Scientist: How does a binder cover exposed nonpolar side chains, pair with a strand edge and accommodate the charges around both? That is the problem on this archaeal Pcc1-like subunit of the KEOPS complex.

The target sequence is: MAGALEANSTIELTFRNFETARIVHDSLKPEELLPKGTRVEVKINLRKNNLSLDINAKDTAALRATINSFLRWVAVARDMTKV

The starting minibinder is: EEEEEGERVFTAQLYLGPPDPEVAEIEREMLAEAFGPAAGKSYKPGSSEPVPVRIKVRNVPPPPPPPPPLYSRRERRRRLRRIIRRALRLLRRR

Colleague: All the structures and binding effects here are computed, and none is measured. The binder's third strand pairs with target residues 8 to 14, while its first and third helices meet the helical face around target Met80.

Scientist: Every residue I name as swapped is the binder's, and its partners are the target's. What happens to binding with S48A+K56R+P69D+A87V? Loop Ser48 hydrogen-bonds to Asp79, strand Lys56 pairs with Thr10, loop Pro69 is free, and helical Ala87 meets Ser27 and Met80.

Colleague: Predicted binding improves, making this the current lead. Binder Val87 reaches target Ala77, and Ala48 rests against target Arg78 and Lys82. Better nonpolar packing may explain it, though no swap is isolated.

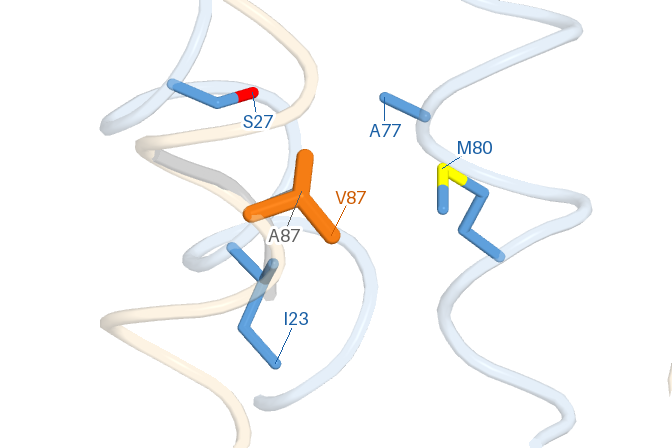
A87V near target Ile23, Ser27, Ala77 and Met80, with the old side chain gray, the new one orange and the target blue. In every panel, a dashed line is a polar contact in that particular model; the text follows the consensus of the predictions, so the two can differ.

Scientist: Does E27A+Y43W+P67G represent an improvement? Helical Glu27 touches Val76, loop Tyr43 lies on Asp79, Met80 and Val83, and loop Pro67 touches Ala61.

Colleague: Yes, a large predicted improvement, and it becomes the current lead. Trp43 covers the same patch and hydrogen-bonds to target Asp79's backbone, Ala27 meets target Met80, and Gly67 loses contact. Binder Pro19 also settles on target Ala75 and Val76. Removing a charge from this nonpolar face plausibly contributes.

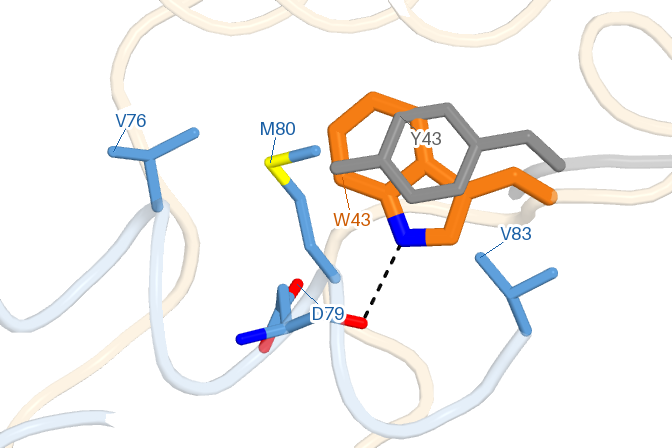
Y43W with target Val76, Asp79, Met80 and Val83.

Scientist: Is I55Q+L70I+L91M an upgrade? Strand Ile55 packs against Ile11, loop Leu70 grazes Ala62 and its neighbors, and helical Leu91 grazes Met80.

Colleague: No, a predicted sidegrade, so the current lead stays. Gln55 only brushes the target strand, but firmer contacts from Ile70 to target Ala62 and Met91 to target Met80 and Val83 may compensate.

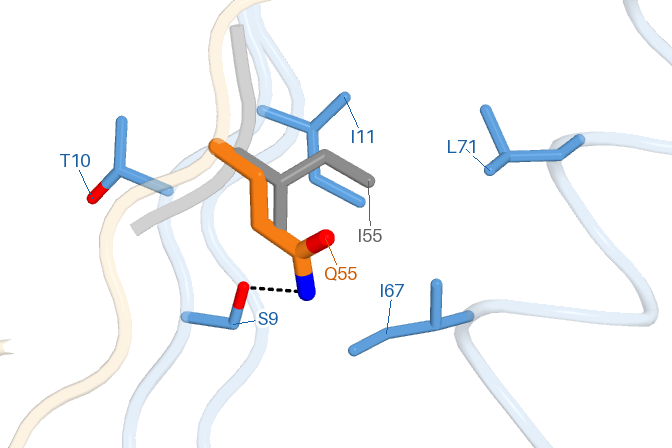
I55Q with target Ser9, Thr10, Ile11, Ile67 and Leu71.

Scientist: Would A48P+N59G+L80Y hurt the grip? Ala48 touches Arg78, Asp79 and Lys82, loop Asn59 skims Glu6 and Ala7, and helical Leu80 rests on Trp73.

Colleague: Yes, it is predicted to weaken binding. Tyr80 adds target Arg72, but Pro48 loses its partners, perhaps because proline constrains that loop.

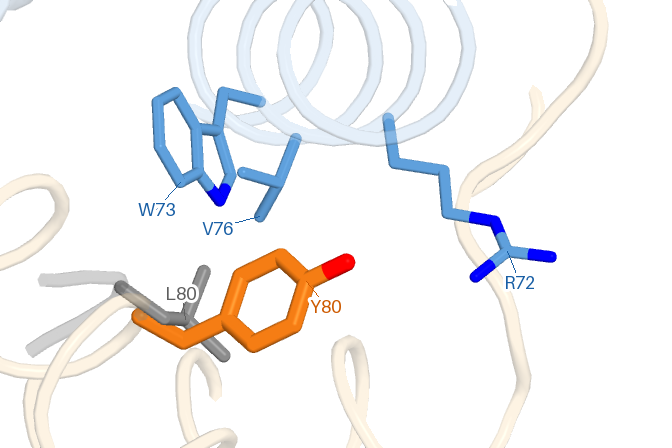
L80Y with target Arg72, Trp73 and Val76.

Scientist: How would you classify W43N+P45T+P68D? Trp43 covers Asp79, Met80 and Val83, while loop prolines 45 and 68 graze Asp79 and Arg39, respectively.

Colleague: Predicted binding is essentially unchanged. Asn43 and Thr45 have no steady partners. A salt bridge from Asp68 to target Arg39 might offset that, although target Asp59 is also close.

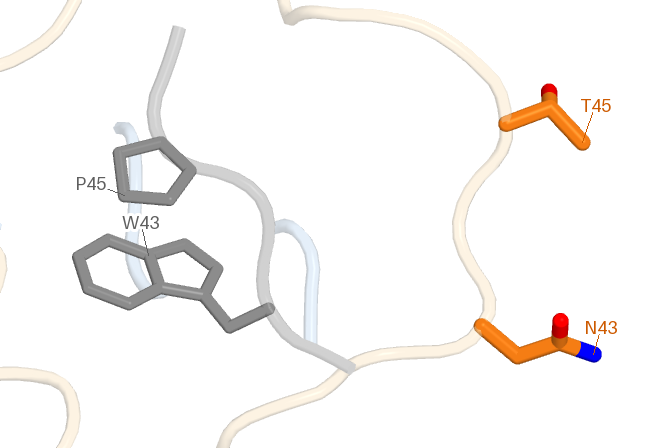
W43N+P45T, with the old binder overlaid on the new pose and no target residues drawn.

Scientist: Suppose W43Y+R54H+V87W were present. Would it be a poorer binder? Trp43 holds that same patch, strand Arg54 pairs and salt-bridges with Glu12, and Val87 sits on Ala77 and Met80.

Colleague: Yes, far poorer in the prediction, with no reliable binding arrangement emerging. Tryptophan may be too bulky at 87, but there are no contacts to check that against.

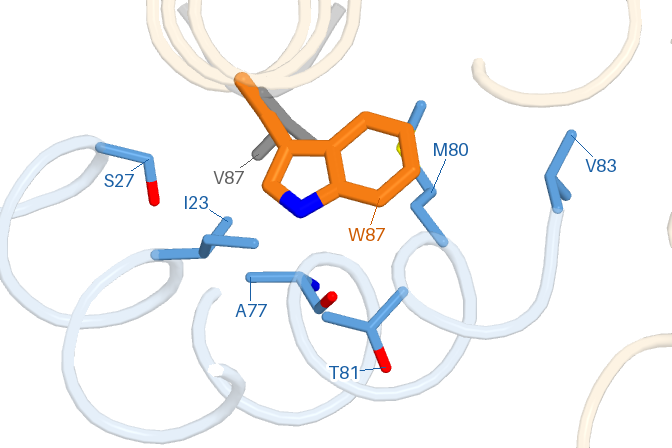
V87W with target Ile23, Ser27, Ala77, Met80, Thr81 and Val83.

Scientist: What happens with L16Y+R58H+I83Q+L91I? Loop Leu16 touches Val74 and Ala75, loop Arg58 pairs with Asn8, helical Ile83 contacts Ser27, Leu28, Glu31 and Trp73, and Leu91 skims Met80.

Colleague: Binding probably deteriorates sharply. The binder shifts, and its Pro19 leaves the target helix. Gln83 makes hydrogen bonds but loses target Leu28, while Tyr16 loses target Val74. Both sites may prefer their original aliphatic shapes.

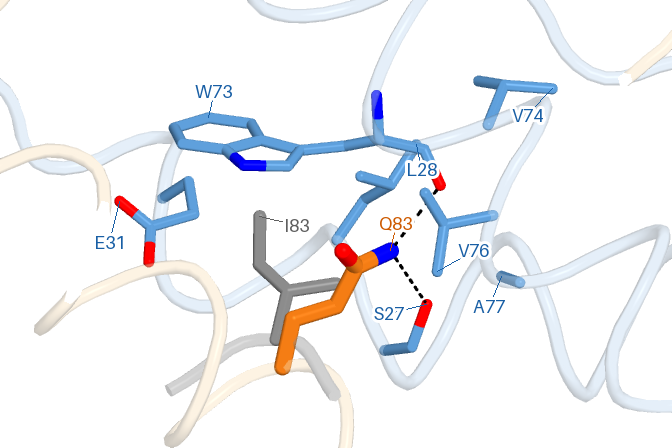
I83Q with target Ser27, Leu28, Glu31 and Trp73 among the residues drawn.

Scientist: Is G46N+L70W+R86W an improvement? Loop Gly46's backbone bonds to Asp79, Leu70 makes glancing contacts, and helical Arg86 lies on Ser27 and Pro30, salt-bridging Glu31.

Colleague: No, a predicted regression. Asn46 keeps its bond and Trp70 merely brushes target Arg39. Trp86 retains the packing but loses the salt bridge and a hydrogen bond to target Ser27, a likely cost.

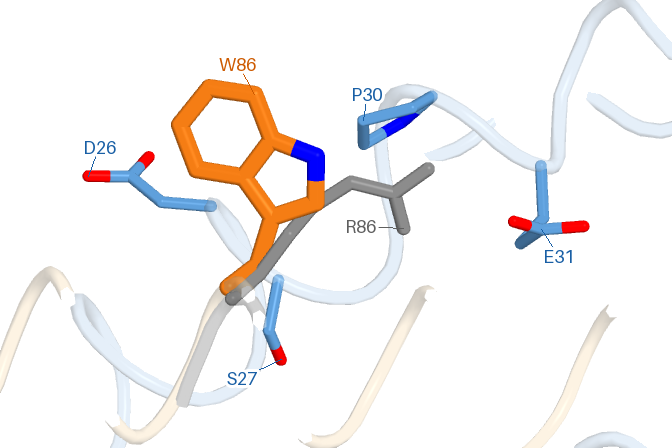
R86W with target Asp26, Ser27, Pro30 and Glu31.

Scientist: Is L16V+E49Y+R86L an upgrade? Leu16 contacts Val74 and Ala75, loop Glu49 salt-bridges Arg16, and Arg86 salt-bridges Glu31.

Colleague: No, a large predicted downgrade. Tyr49 still touches target Arg16, but both salt bridges vanish. Val16 loses target Val74, and binder Pro19 detaches. Lost charge pairing and looser packing could both matter.

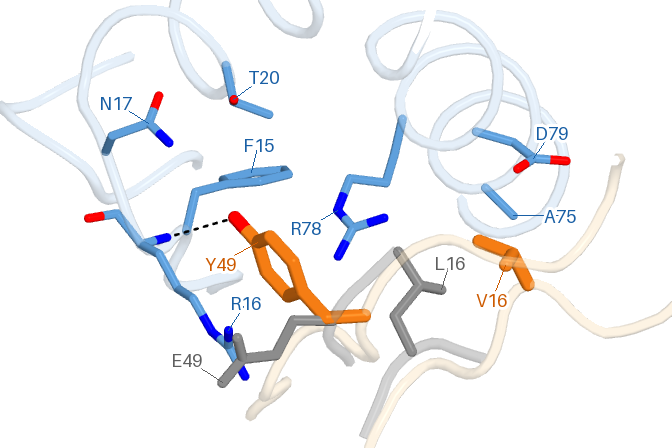
E49Y+L16V with target Phe15, Arg16, Ala75, Arg78 and Asp79 among the residues drawn.

Scientist: Would D20Y+Y71N+V87W hurt the grip? Loop Asp20 salt-bridges Arg72, loop Tyr71 grazes Leu34, and Val87 touches Ala77 and Met80.

Colleague: Yes, predicted binding weakens greatly. Tyr20 trades the salt bridge for packing, and Asn71 has no steady partner. Trp87 additionally reaches target Ile23, Ser27 and Thr81, yet both variants containing it fare badly, which suggests crowding.

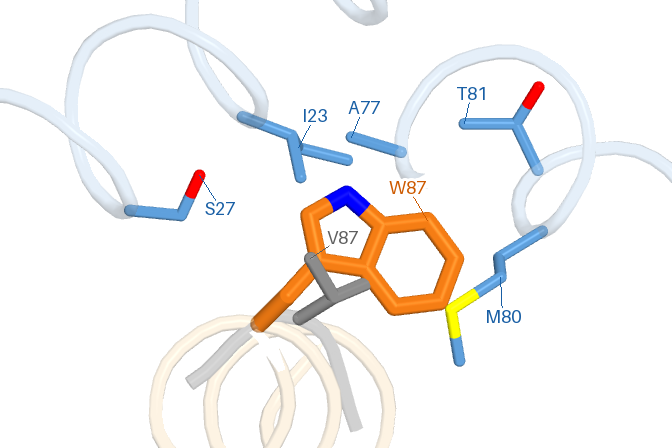
V87W with target Ile23, Ser27, Ala77, Met80 and Thr81.

Scientist: How would you classify P18D+P19M+W43Y+L91Y? Loop Pro18 grazes Ala75, Pro19 lies on Ala75, Val76 and Asp79, Trp43 covers Met80 and Val83, and Leu91 skims Thr81.

Colleague: Predicted binding is greatly decreased. Tyr43 keeps the patch and Tyr91 bonds to target Val83's backbone, but Asp18 and Met19 lose target Ala75. The prolines may hold their loop in shape.

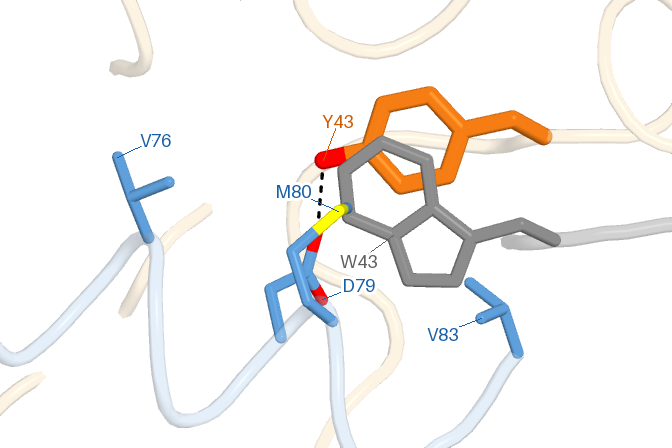
W43Y with target Val76, Asp79, Met80 and Val83.

Scientist: Would P18S+I55Y+R56L+R82K make a poorer binder? Pro18 grazes Ala75, Ile55 touches Ile11, Arg56's backbone bonds to Ser9 and Thr10, and helical Arg82 salt-bridges Glu31.

Colleague: Yes, a much poorer one is predicted, in a different pose. Residues 55, 56 and 82 lose steady contact. Tyrosine may not fit beside the paired strands, though any of the swaps could contribute.

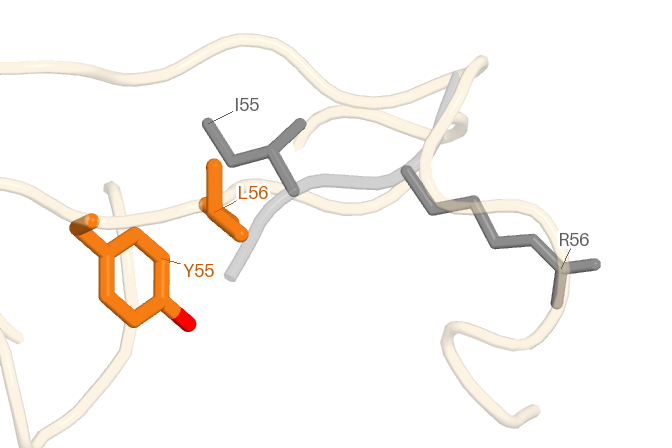
I55Y+R56L, with the old binder overlaid on the new pose and no target residues drawn.

Scientist: What happens with V51F+P52Q+R56K? Val51, just before the strand, touches Leu13, Thr14, Phe15 and Arg78. The backbones of Pro52 and Arg56 pair with Thr14 and Thr10.

Colleague: Binding probably deteriorates. Phe51 and Lys56 keep their partners, but Gln52 loses its backbone bond, so the strand's end may fray.

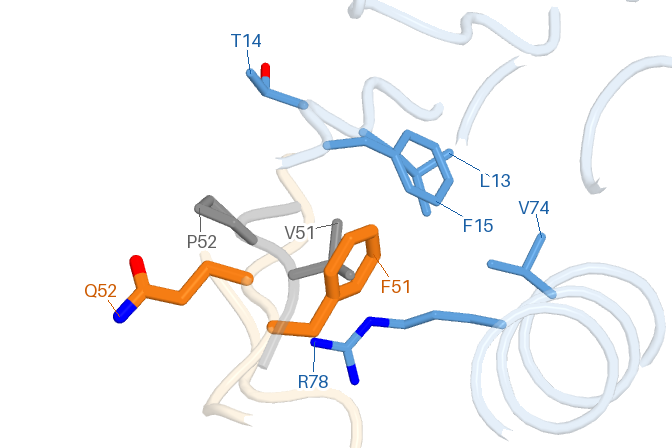
V51F+P52Q with target Leu13, Thr14, Phe15, Val74 and Arg78.

Scientist: Does P18I+I55M+R82Q+L91I improve things? Pro18 skims Ala75, Ile55 meets Ile11, Arg82 salt-bridges Glu31, and Leu91 skims Ile23, Met80 and Thr81.

Colleague: No, a large predicted regression with a shifted pose. Ile18 and Met55 lack steady contacts, and Gln82 cannot form the salt bridge. Binder Pro19 loses target Ala75 and Val76, again suggesting that this loop's shape matters.

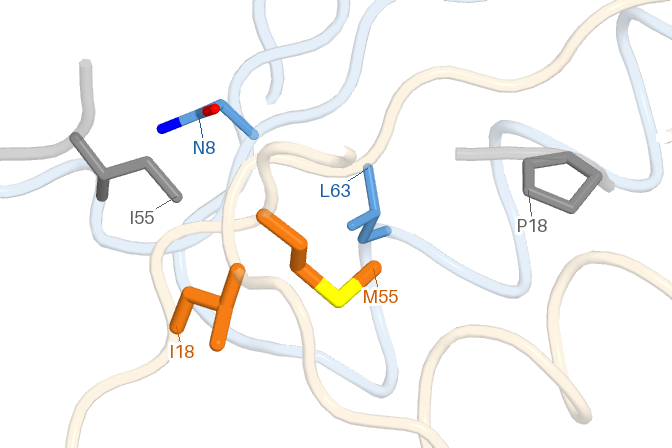
I55M+P18I, with the old binder overlaid on the new pose and target Asn8 and Leu63 drawn.

Scientist: Is G46H+I83F+R94V an upgrade? Gly46 bonds to Asp79, Ile83 sits among Leu28, Glu31 and Trp73, and terminal Arg94 bonds to the backbones of Thr81 and Val83.

Colleague: No, a predicted downgrade. Phe83 trades target Glu31 for Ala77, while His46 and Val94 lose their hydrogen bonds, which may be the greater cost.

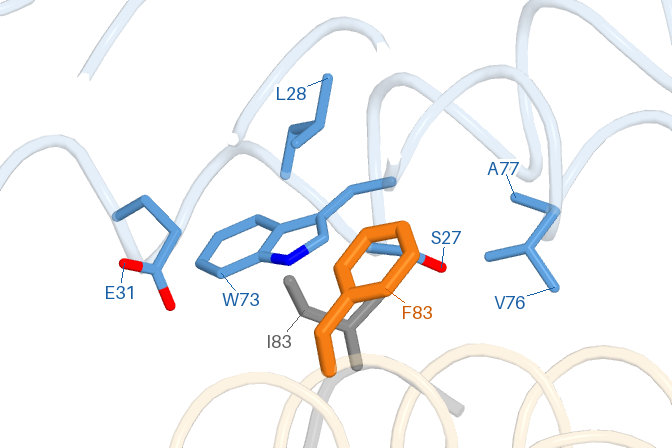
I83F with target Ser27, Leu28, Glu31, Trp73, Val76 and Ala77.

Scientist: Would W43M+D69Q+V87L hurt the grip? Trp43 covers Asp79, Met80 and Val83, Asp69 is free, and Val87 meets Ala77 and Met80.

Colleague: No, predicted binding holds steady, and the current lead stays. Met43 covers the same patch, Gln69 brushes target Arg39, and Leu87 adds target Ser27. Both packing sites apparently accept these nonpolar substitutes.

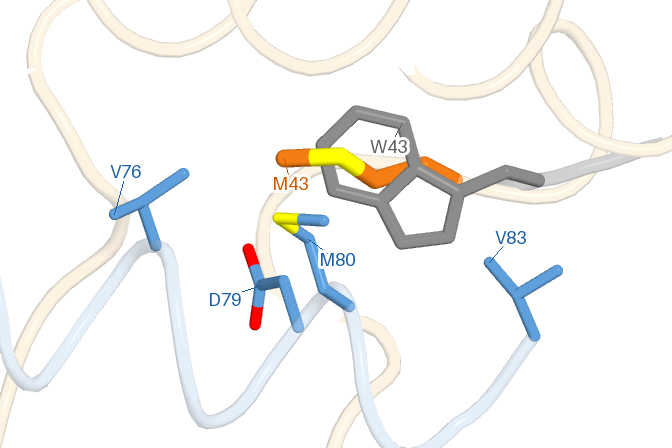
W43M with target Val76, Asp79, Met80 and Val83.

Scientist: How would you classify L31I+A48E+R54E? Helical Leu31 touches Val83, Ala48 touches Arg78, Asp79 and Lys82, and Arg54 pairs and salt-bridges with Glu12.

Colleague: Predicted binding is increased, so this becomes the current lead. Ile31 adds target Met80, Glu48 lies against the positive target Arg78 and Lys82, and binder Arg58 gains a salt bridge to target Glu6. These may outweigh placing Glu54 near the like-charged target Glu12, where backbone pairing survives.

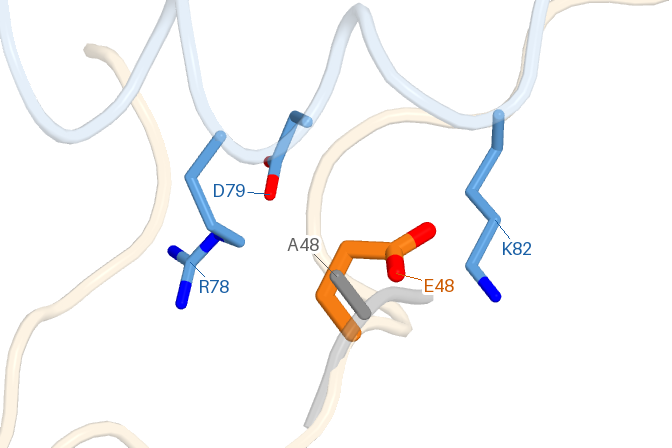
A48E with target Arg78, Asp79 and Lys82.

Scientist: Which design is best overall?

Colleague: That one, predicted to bind far better than the start. It carries E27A+L31I+Y43W+S48E+R54E+K56R+P67G+P69D+A87V.

Its sequence is: EEEEEGERVFTAQLYLGPPDPEVAEIAREMIAEAFGPAAGKSWKPGSEEPVPVEIRVRNVPPPPPPGPDLYSRRERRRRLRRIIRRVLRLLRRR

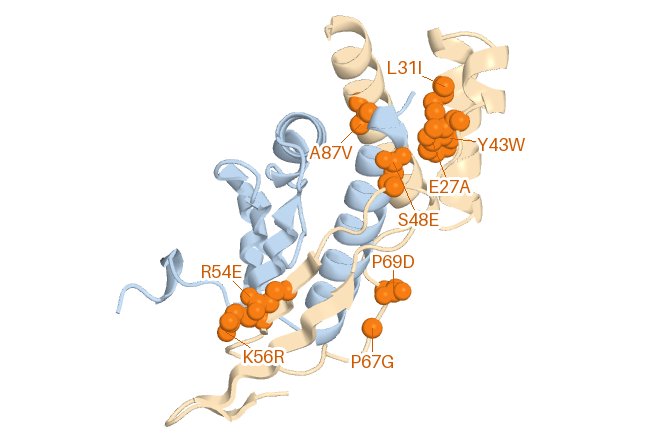
The final complex, with the target pale blue, the binder pale orange and side chains that differ from the start as orange spheres.

Scientist: So what does this target want from a binder?

Colleague: The predictions favor continuous backbone pairing from binder Pro52 to Arg58, with Ile55 against target Ile11. They favor nonpolar cover on the helical face: binder Leu16 and Pro19 around target Ala75, Ile31 and Trp43 on target Met80 and Val83, Ile83 against target Leu28 and Trp73, and valine or leucine at 87. Position 43 appears fairly tolerant.

At the rim, they favor acidic binder residues at 20, 48 and 49 facing target Arg72, Arg78 and Arg16, and arginines at 82 and 86 facing target Glu31. They disfavor tryptophan at 87, replacing prolines 18, 19 or 52, and exchanging those rim salt bridges for bulk. Since the swaps all come in groups, each preference remains an inference.